The target is dephospho-CoA kinase from Peptostreptococcus.

Target sequence: MLKVGLTGNIGCGKSTISSLLEMRDYHIIDADLVTRDIYEYEDMIERIKIYFPAAVKNETVDRKTLGDIVFSDKDKLLTLNRIVHDKILSIIEMRIALYSRIHGDGGVVIIDGALLYETDFNKNLDKMIVVYCREDEQLNRILDRDKLTVPQALSRINSQQDQAEKVKSADYVVDNSGSIEDLYPKIDALEEKLLEWIEEKKSS

Starting minibinder sequence: MSDEDLENFSAEELKELFDKQSKKFEKLYEELKKEYEENPDIDDDDYFDLFMKVMFAASSRLQKYYDFIEKNQ

The predicted pose of the binder on its target:
């Protein structure tokens, strides 16, 4: 199974590329969605209870209490990060294995995540696609689409690894600085690249 | 800088990268804390989601540099 990462910094439109690939019947594992829902897993709740017992009420994670704890204590934030990272990795690995078992090893699975480089998860993948956009377009899109204040938008931008570094490391770059109409032929080119990578893996 | 670039860095350069990322982590942490304290109308769940997205990215980068330093020391 060819494992392809799809990533991009906030405001670059990674979700648009992901949706267009999904419409072409590519299998997408949404790592950002896994991260959002992580606190609903029973084994995750039990682990949170061990390290943050005050944050678990009625066998559920109280997000406000957990936030208050880690907001006031950076070492506890780092502990929570490690716990969350380990669980996300296990879920994604399980979903890749399940998909490969059902559909065989000859296809591609796309791991869609904003933080694949930041978490070092890219090292588990065969190829990396980076969705890029010009910095001026990036900021405009964040302010217009994500309903963030300027300080919030800058905090999101500044939390991620620099886009230039990701572009340098990528196996393929999709430039999404233009309109959606400009994007359609770039998705066609991306699909040609995916098919090329699948064939290369078969010949190895 | 990619993980491949980190392999080419000296121990001194890696400590510099760690210290720079640590200062960035601290700055982001304090900025978000200040915004939360100054904006009583912020929905707690929306703020937690923003905080975790920002700090998870920043802390993951810090952890990566720390692990690389320990592995290669």
């Amino acid at each position: 199974m060819l494992k392809v990462g799809l990533t991009g910094n906030i405001g670059c439109g990674k979700s648009t590329i992901s949706s267009l690939l999904e419409m072409r019947d590519y299998h997408i594992i949404d790592a950002d969605l896994v991260t959002r829902d992580i606190y609903e897993y029973e084994d995750m709740i039990e682990r949170i209870k061990i390290y943050f017992p005050a944050a678990v009420k009625n066998e559920t994670v109280d997000r406000k209490t957990l936030g208050d704890i880690v907001f006031s204590d950076k070492d506890k934030l780092l502990t929570l990060n490690r716990i969350v990272h380990d669980k996300i990795l296990s879920i994604i690995e399980m979903r890749i294995a399940l998909y490969s078992r059902i559909h065989g090893d000859g296809g591609v699975v796309i791991i869609d995540g904003a933080l694949l480089y930041e978490t070092d998860f890219n090292k588990n993948l065969d190829k990396m696609i980076v969705v890029y956009c010009r910095e001026d377009e990036q900021l405009n899109r964040i302010l217009d689409r994500d309903k963030l204040t300027v300080p919030q938008a800058l905090s999101r931008i500044n939390s991620q690894q620099d886009q230039a570094e990701k572009v340098k490391s990528a196996d393929y770059v999709v430039d999404n600085s233009g309109s959606i109409e400009d994007l359609y032929p770039k998705i066609d080119a991306l699909e040609e690249k995916l098919l090329e990578w699948i064939e290369e893996k078969k010949s190895s | 800088m990619s993980d491949e670039d980190l392999e080419n860095f000296s121990a001194e350069e890696l400590k510099e990268l760690f210290d720079k990322q640590s200062k960035k982590f601290e700055k982001l942490y304090e900025e978000l804390k200040k915004e939360y304290e100054e904006n009583p109308d912020i929905d707690d769940d929306d703020y937690f989601d923003l905080f975790m997205k920002v700090m998870f990215a920043a802390s993951s980068r810090l952890q990566k540099y720390y692990d690389f330093i320990e592995k290669n020391q």

Every structure here, and every verdict that binding rises, falls or holds, comes from computation rather than measurement.

Is predicted binding lost when the binder takes D3E, K33E and M52L?

Result: Yes, it declines relative to the incumbent, the best design so far, which here is the starting one. Binder D3, in helix 1, originally touches target K123 near the like-charged D120, while K33 in helix 2 and M52 in helix 3 have no steady partners. The variant cannot be placed reliably on the target, so the contacts do not explain the decline.

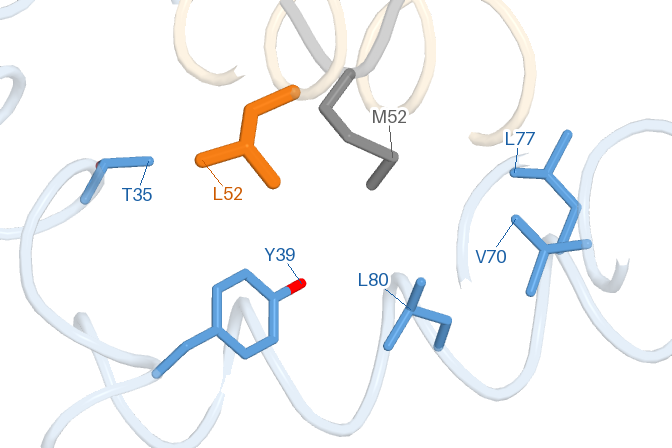
M52L is shown with target T35, Y39, V70, L77 and L80, with the old side chain gray, the new one orange and target residues blue. These views use one predicted model apiece and draw its polar contacts as dashes; the text goes by what most predictions agree on, which may be fewer bonds.

Is the L28I, E35L, K64E variant a gain, a loss or neutral for predicted binding?

Result: Loss. In the incumbent's helix 2, L28 rests against target S155, N158 and S159, and E35 hydrogen-bonds to target T149 and Q152. In helix 3, K64 hydrogen-bonds to the target's Y117 backbone and Q161. The variant's pose is uncertain, but leucine cannot make E35's side-chain bonds, and a glutamate at 64 may be repelled by neighboring target D120.

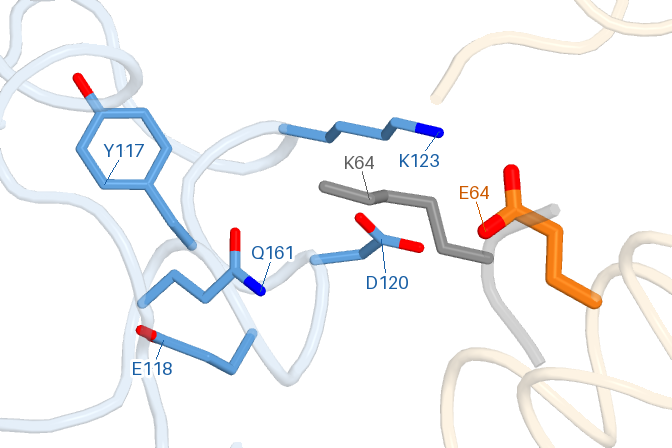
K64E is shown with target Y117, E118, D120, K123 and Q161.

How do E31D, L62V and K64R affect predicted binding compared with the incumbent?

Result: The variant probably underperforms it. Before the edits, binder E31 only grazes target S155, and binder L62 only grazes target L78. Arginine keeps the charge at 64 but changes its hydrogen-bonding geometry. These substitutions look conservative, yet no dependable complex emerges, and the cause is unresolved.

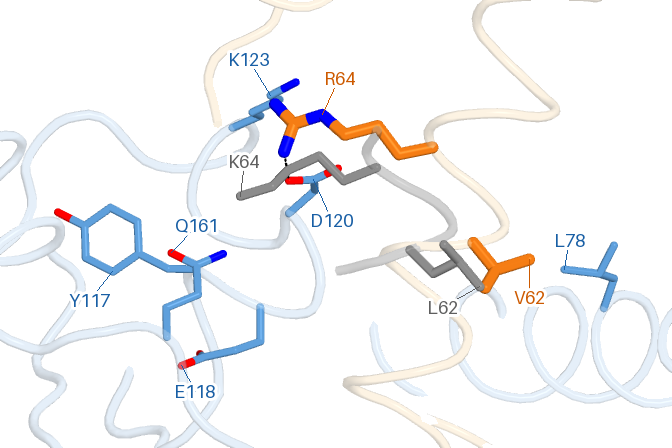
K64R and L62V are shown with target L78, Y117, E118, D120, K123 and Q161.

Suppose K33W and S60Y are present. Is the design expected to become a poorer binder?

Result: Yes, a poorer one. Binder K33 has no lasting contact to give up, while the small S60 in helix 3 lies just within reach of target N81, E118 and T119. A tyrosine might crowd that space, though without a trustworthy pose this remains a guess.

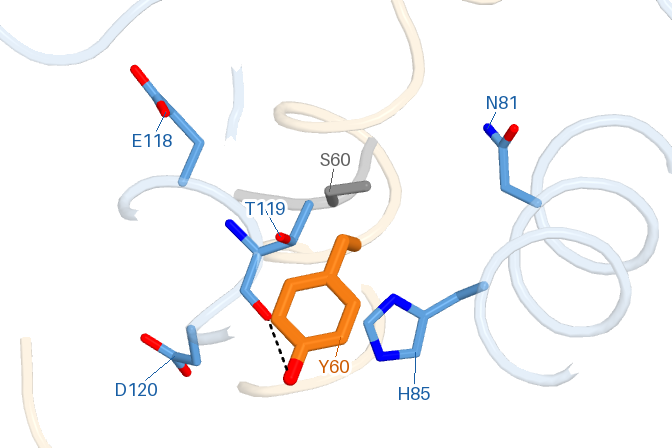
S60Y is shown with target N81, H85, E118, T119 and D120.

Is predicted binding lost with A57M and K64Y?

Result: Yes, it declines. The incumbent's A57, in helix 3, sits against target L115 and S159, where methionine may be too long. Tyrosine at binder position 64 also removes a positive charge beside target D120. The modelled placement is too uncertain to separate these possibilities.

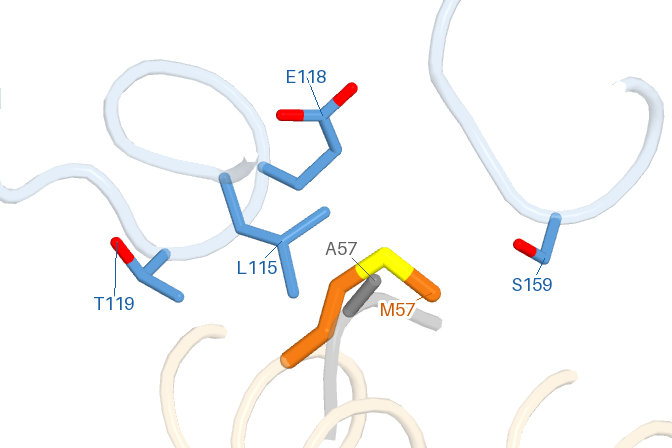
A57M is shown with target L115, E118, T119 and S159.

Does the K53F, K64Y variant count as a predicted gain, a loss or neutral?

Result: Neutral, and the incumbent stays. Binder K53 in helix 3 lies against the like-charged target R156, whereas phenylalanine reaches target A114, L115 and Q160. Binder Y64 gives up the lysine's hydrogen bonds and merely brushes target D120 and K123. New hydrophobic contact may offset the lost polar bonds. Since K64Y is tolerated here, A57M becomes the likelier suspect in the previous variant.

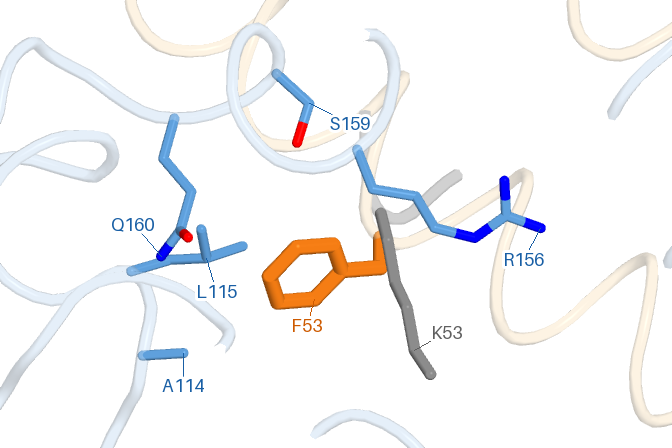
K53F is shown with target A114, L115, R156, S159 and Q160.

How does a variant with Y29S, V54T and R61Y compare with the incumbent in predicted binding?

Result: It probably falls short. In the incumbent, Y29 meets target F71, V54 meets target S155 and R156, and R61 lies along target E118, Q160 and Q161, hydrogen-bonding to the Q160 backbone. The edits remove an aromatic ring, add polarity and take a positive charge away from an acidic neighbor. Any could matter, and no credible pose is available to say which.

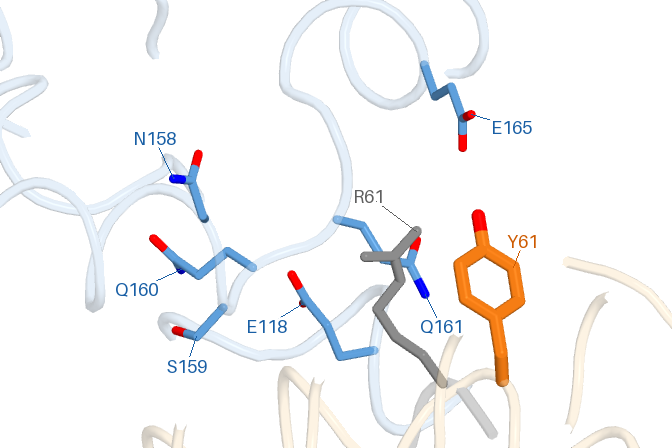
R61Y is shown with target E118, N158, S159, Q160, Q161 and E165.

Suppose the binder carries L28Y and F56E. Would its predicted binding be poorer?

Result: Yes, poorer. The incumbent's F56, in helix 3, nestles against target V84, H85 and L115, a largely nonpolar patch where burying a carboxylate should be costly. Tyrosine also adds bulk where binder L28 meets target S155, N158 and S159. The variant has no well-defined placement, so both explanations are inferences.

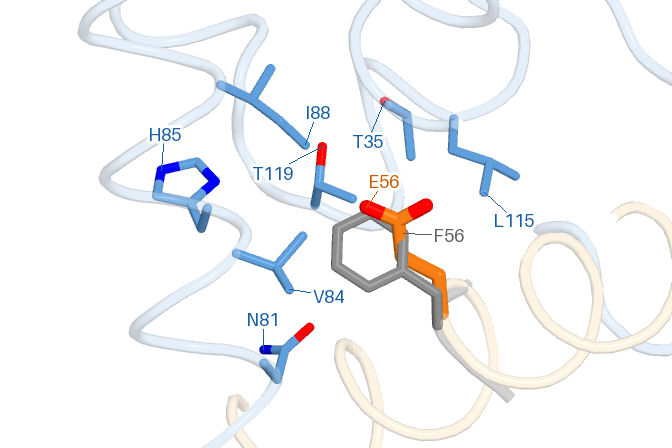
F56E is shown with target T35, N81, V84, H85, I88, L115 and T119.

Is predicted binding lost with M52F and F56Y?

Result: No, it is gained by a wide margin, and this variant becomes the incumbent. Binder M52 had no steady partner, but F52 lies against target Y39, R63 and L66. Binder Y56 keeps target V84 and H85, trades L115 for I88 and T119, and adds a hydrogen bond to H85. One ring appears to fill unused space, while the other gains a polar anchor without losing its aromatic face. Binder E26 and E30 also pick up target F71. The two edits share the credit.

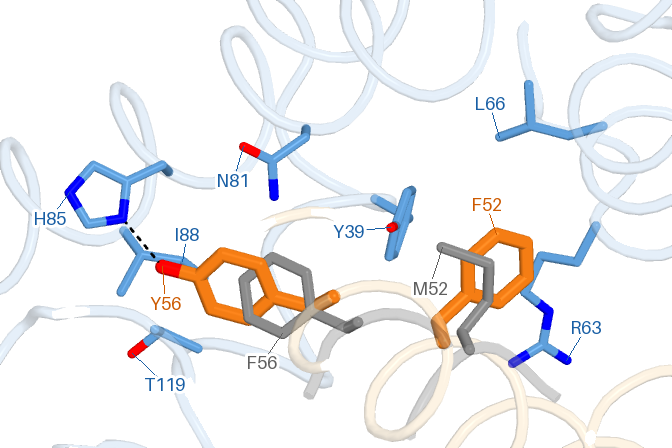
F56Y and M52F are shown with target Y39, R63, L66, N81, H85, I88 and T119.

For predicted binding, is the K33G, F48E variant a gain, a loss or neutral?

Result: A large loss. In the new incumbent, K33 forms a salt bridge with target D68, which glycine cannot keep, and glycine may also loosen helix 2. Binder F48 in helix 3 covers target R63 and K64, while E48 touches only R63, and binder D45 loses its salt bridge to that arginine. Despite their charge, these long target side chains may be better served by a ring against their stems.

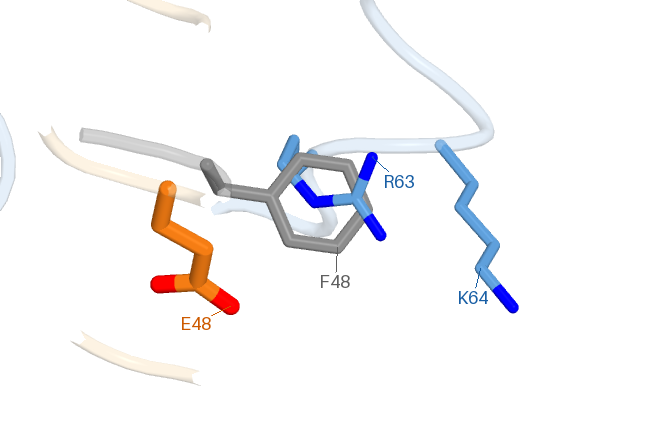
F48E is shown with target R63 and K64.

How do F48Y and A58F affect predicted binding relative to the incumbent?

Result: The variant probably outperforms it, and both edits carry forward. Binder Y48 retains the contacts with target R63 and K64. Farther along helix 3, A58 had no steady contact, and F58 now reaches target N158 and S159. Binder D46 and D49 gain salt bridges to target R36, though D49 lets go of R63. The added surface at 58 is a plausible contributor, but neither edit is tested alone.

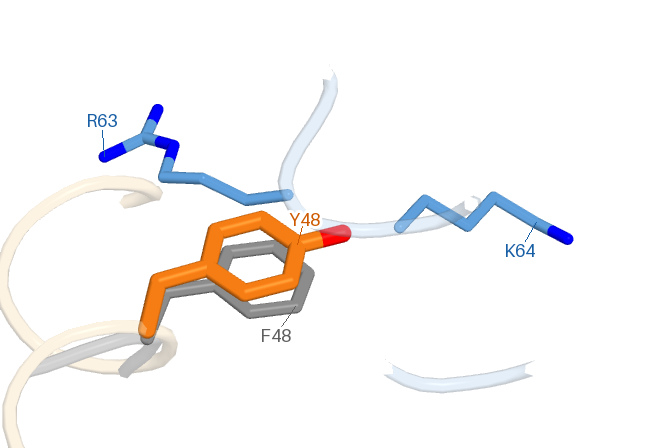
F48Y is shown with target R63 and K64.

Suppose L50R and A57G are introduced. Would the binder be expected to bind more poorly?

Result: Yes, more poorly, so the incumbent stays. Binder L50 in helix 3 touches target Q152 and R156. Arginine keeps only R156 and puts like charges together. Binder A57's contact with target L115 and S159 gives way to glycine's faint touch on L115, E118 and T119. Repulsion and thinner packing may together outweigh a new salt bridge from binder E35 to target R156.

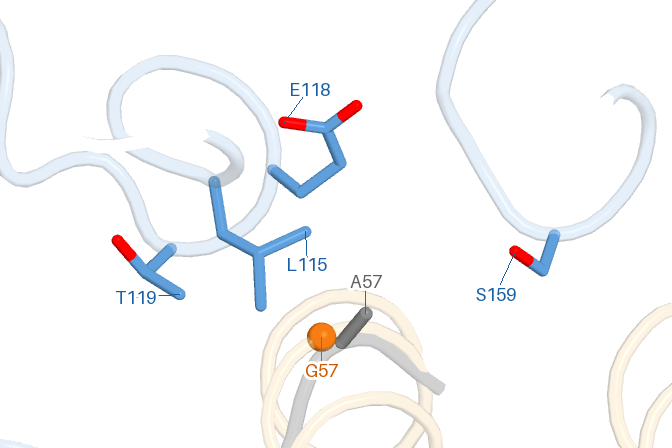
A57G is shown with target L115, E118, T119 and S159.

Is predicted binding lost with L32A, E35T and D44E?

Result: Yes, it declines sharply. Binder L32 in helix 2 leans on target P151 and Q152, which alanine no longer reaches. Binder E35 hydrogen-bonds to target T149 and touches P151, whereas threonine only skims P151. At binder position 44, a marginal contact with target R63 disappears. Shortening both helix 2 side chains seems the likeliest cause, as it weakens their hold on the same target patch.

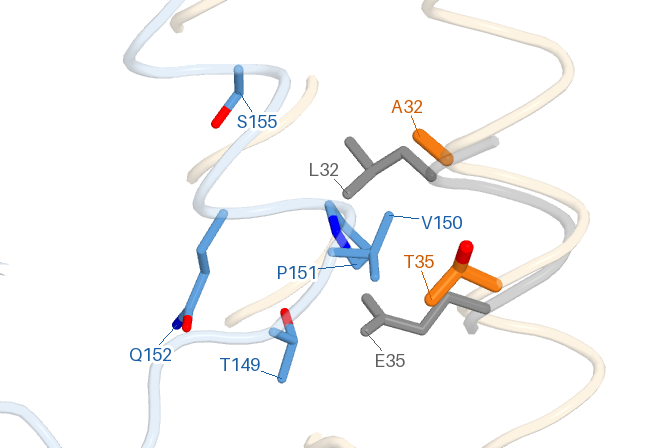
E35T and L32A are shown with target T149, V150, P151, Q152 and S155.

Is the L28V, L50R variant a predicted gain, a loss or neutral?

Result: Neutral, and it is not carried forward. Binder V28 withdraws from target S155 and N158, leaving a slight touch on S159. Binder R50 again sits by the like-charged target R156, while binder E35 gains a salt bridge to R156 and binder K53 gains one to target D32. These may compensate, and L50R is evidently tolerable in some combinations.

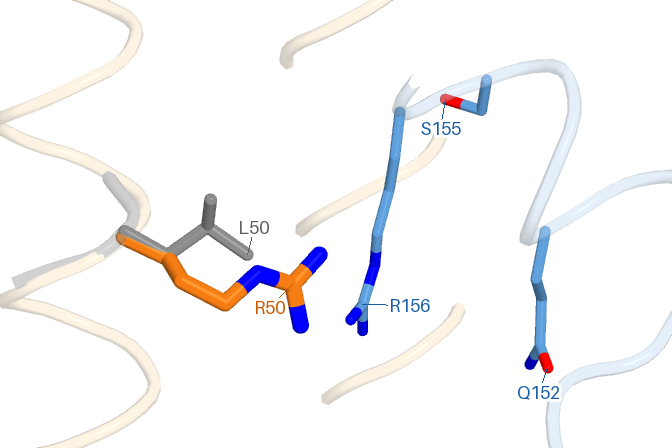
L50R is shown with target Q152, S155 and R156.

How does predicted binding with S22N, F25E and F52Y compare with the incumbent's?

Result: It is probably far weaker. The incumbent's S22 and F25, in helix 2, lightly touch target K74 and L77 respectively, and its F52 is seated against target Y39, R63 and L66. Glutamate brings charge toward a hydrophobic surface, and the new hydroxyl at 52 may lack room or a partner. With no reliable pose, neither idea can be confirmed.

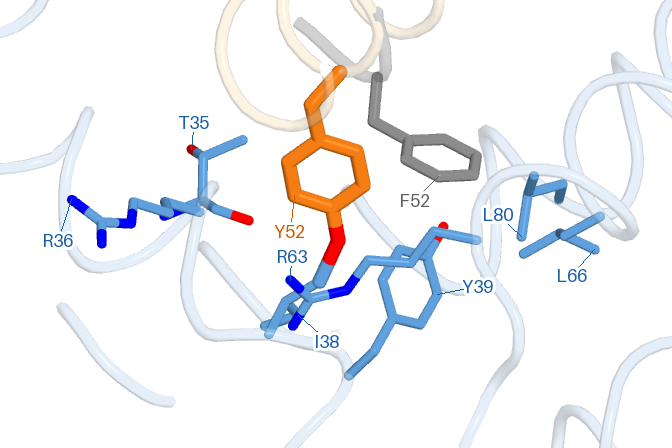
F52Y is shown with target T35, R36, I38, Y39, R63, L66 and L80.

Suppose L28V, A57G and Y66H come together. Is the design expected to be a poorer binder?

Result: No, a better one, and it becomes the incumbent. Binder V28 keeps target N158 but releases S155, and G57 again only brushes target L115, E118 and T119. Late in helix 3, H66 settles against target L78, which Y66 scarcely reached. Binder E35 swaps its hydrogen bond to target T149 for a salt bridge to R156. Smaller side chains may let the helices seat differently. Because L28V and A57G each appeared without benefit alongside L50R, the gain could reflect Y66H, their pairing or the retained L50.

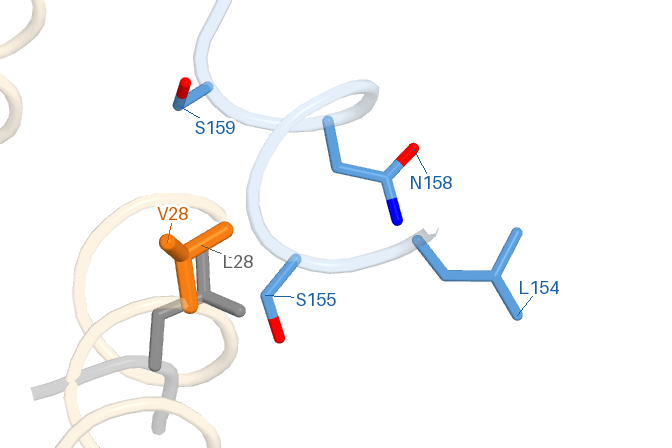
L28V is shown with target L154, S155, N158 and S159.

Is predicted binding lost with E31D, M55E and S59T?

Result: Yes, it drops steeply. Binder M55 in helix 3 spans target V70 and L77, while glutamate loses V70 and sets a charge against leucine. Binder T59 adds contact with target L78 but lacks serine's hydrogen bond to target N81. The shorter binder D31 loosens its contact with target S155. A charge on a nonpolar patch and a missing hydrogen bond are both plausible causes.

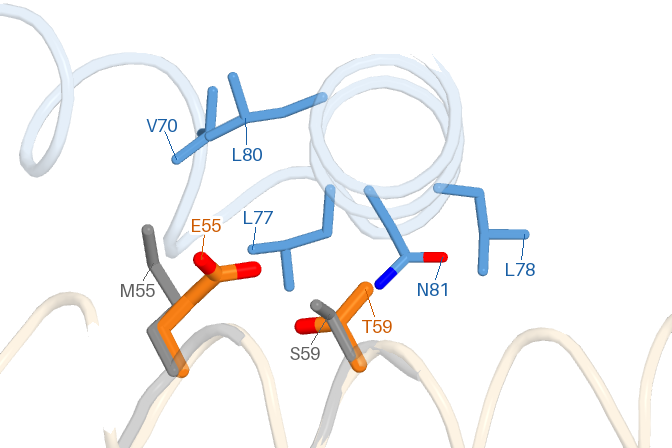
S59T and M55E are shown with target V70, L77, L78, L80 and N81.

Is the E7D, E26K, E31D variant a gain, a loss or neutral for predicted binding?

Result: Neutral, so the incumbent stays. Binder position 7 in helix 1 has no steady contact either way. Binder K26 still lies against target F71 but forfeits the glutamate's salt bridge to target K74, and binder D31 again only grazes target S155. These contacts appear dispensable, which points toward M55E or S59T as the source of the previous drop.

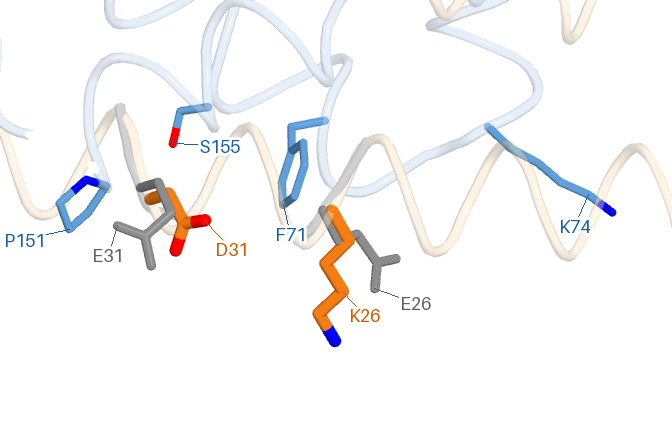
E26K and E31D are shown with target F71, K74, P151 and S155.

The best design overall carries L28V, F48Y, M52F, F56Y, A57G, A58F and Y66H. It is predicted to bind far better than the starting design, and its interface is modelled with confidence.

Final sequence: MSDEDLENFSAEELKELFDKQSKKFEKVYEELKKEYEENPDIDDDDYYDLFFKVMYGFSSRLQKYHDFIEKNQ

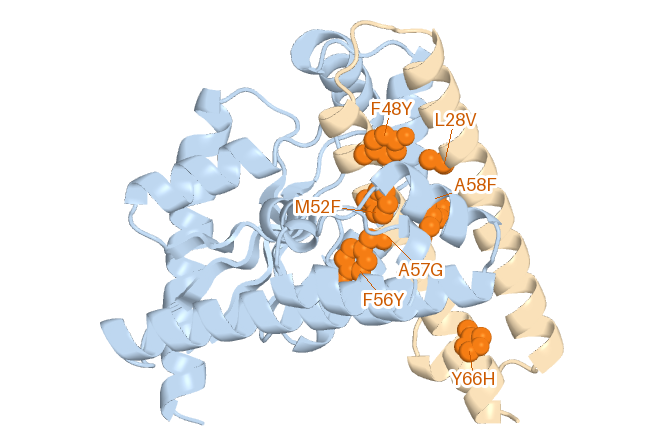
The whole final complex is shown with the target pale blue, the binder pale orange and the side chains that differ from the start as orange spheres.

For this target, the predictions favor an interface carried by aromatic side chains on binder helix 3: phenylalanine at 52 against target Y39, R63 and L66, tyrosine at 56 against target V84 and I88 with a hydrogen bond to H85, a ring at 48 over target R63 and K64, and phenylalanine at 58 by target S159. They also favor a hydrophobic residue at binder 55 for target V70 and L77, serine at 59 to bond with target N81, a small residue at 57 and histidine at 66 beside target L78.

Helix 2 supports this core, with binder F25 and Y29 on target F71 and binder E35 reaching target R156. Complementary charges complete the modelled interface: binder D45 and D49 with target R63, binder K53 with target D32, binder K64 with target D120, and binder D67 with target R82.

The predictions argue against glutamate at binder 25, 48, 55 or 56, extra bulk at 57 or 60, a hydroxyl on the ring at 52, and shortening 32 and 35 together. Each preference comes from edits made in groups, so it is a guide rather than an isolated effect.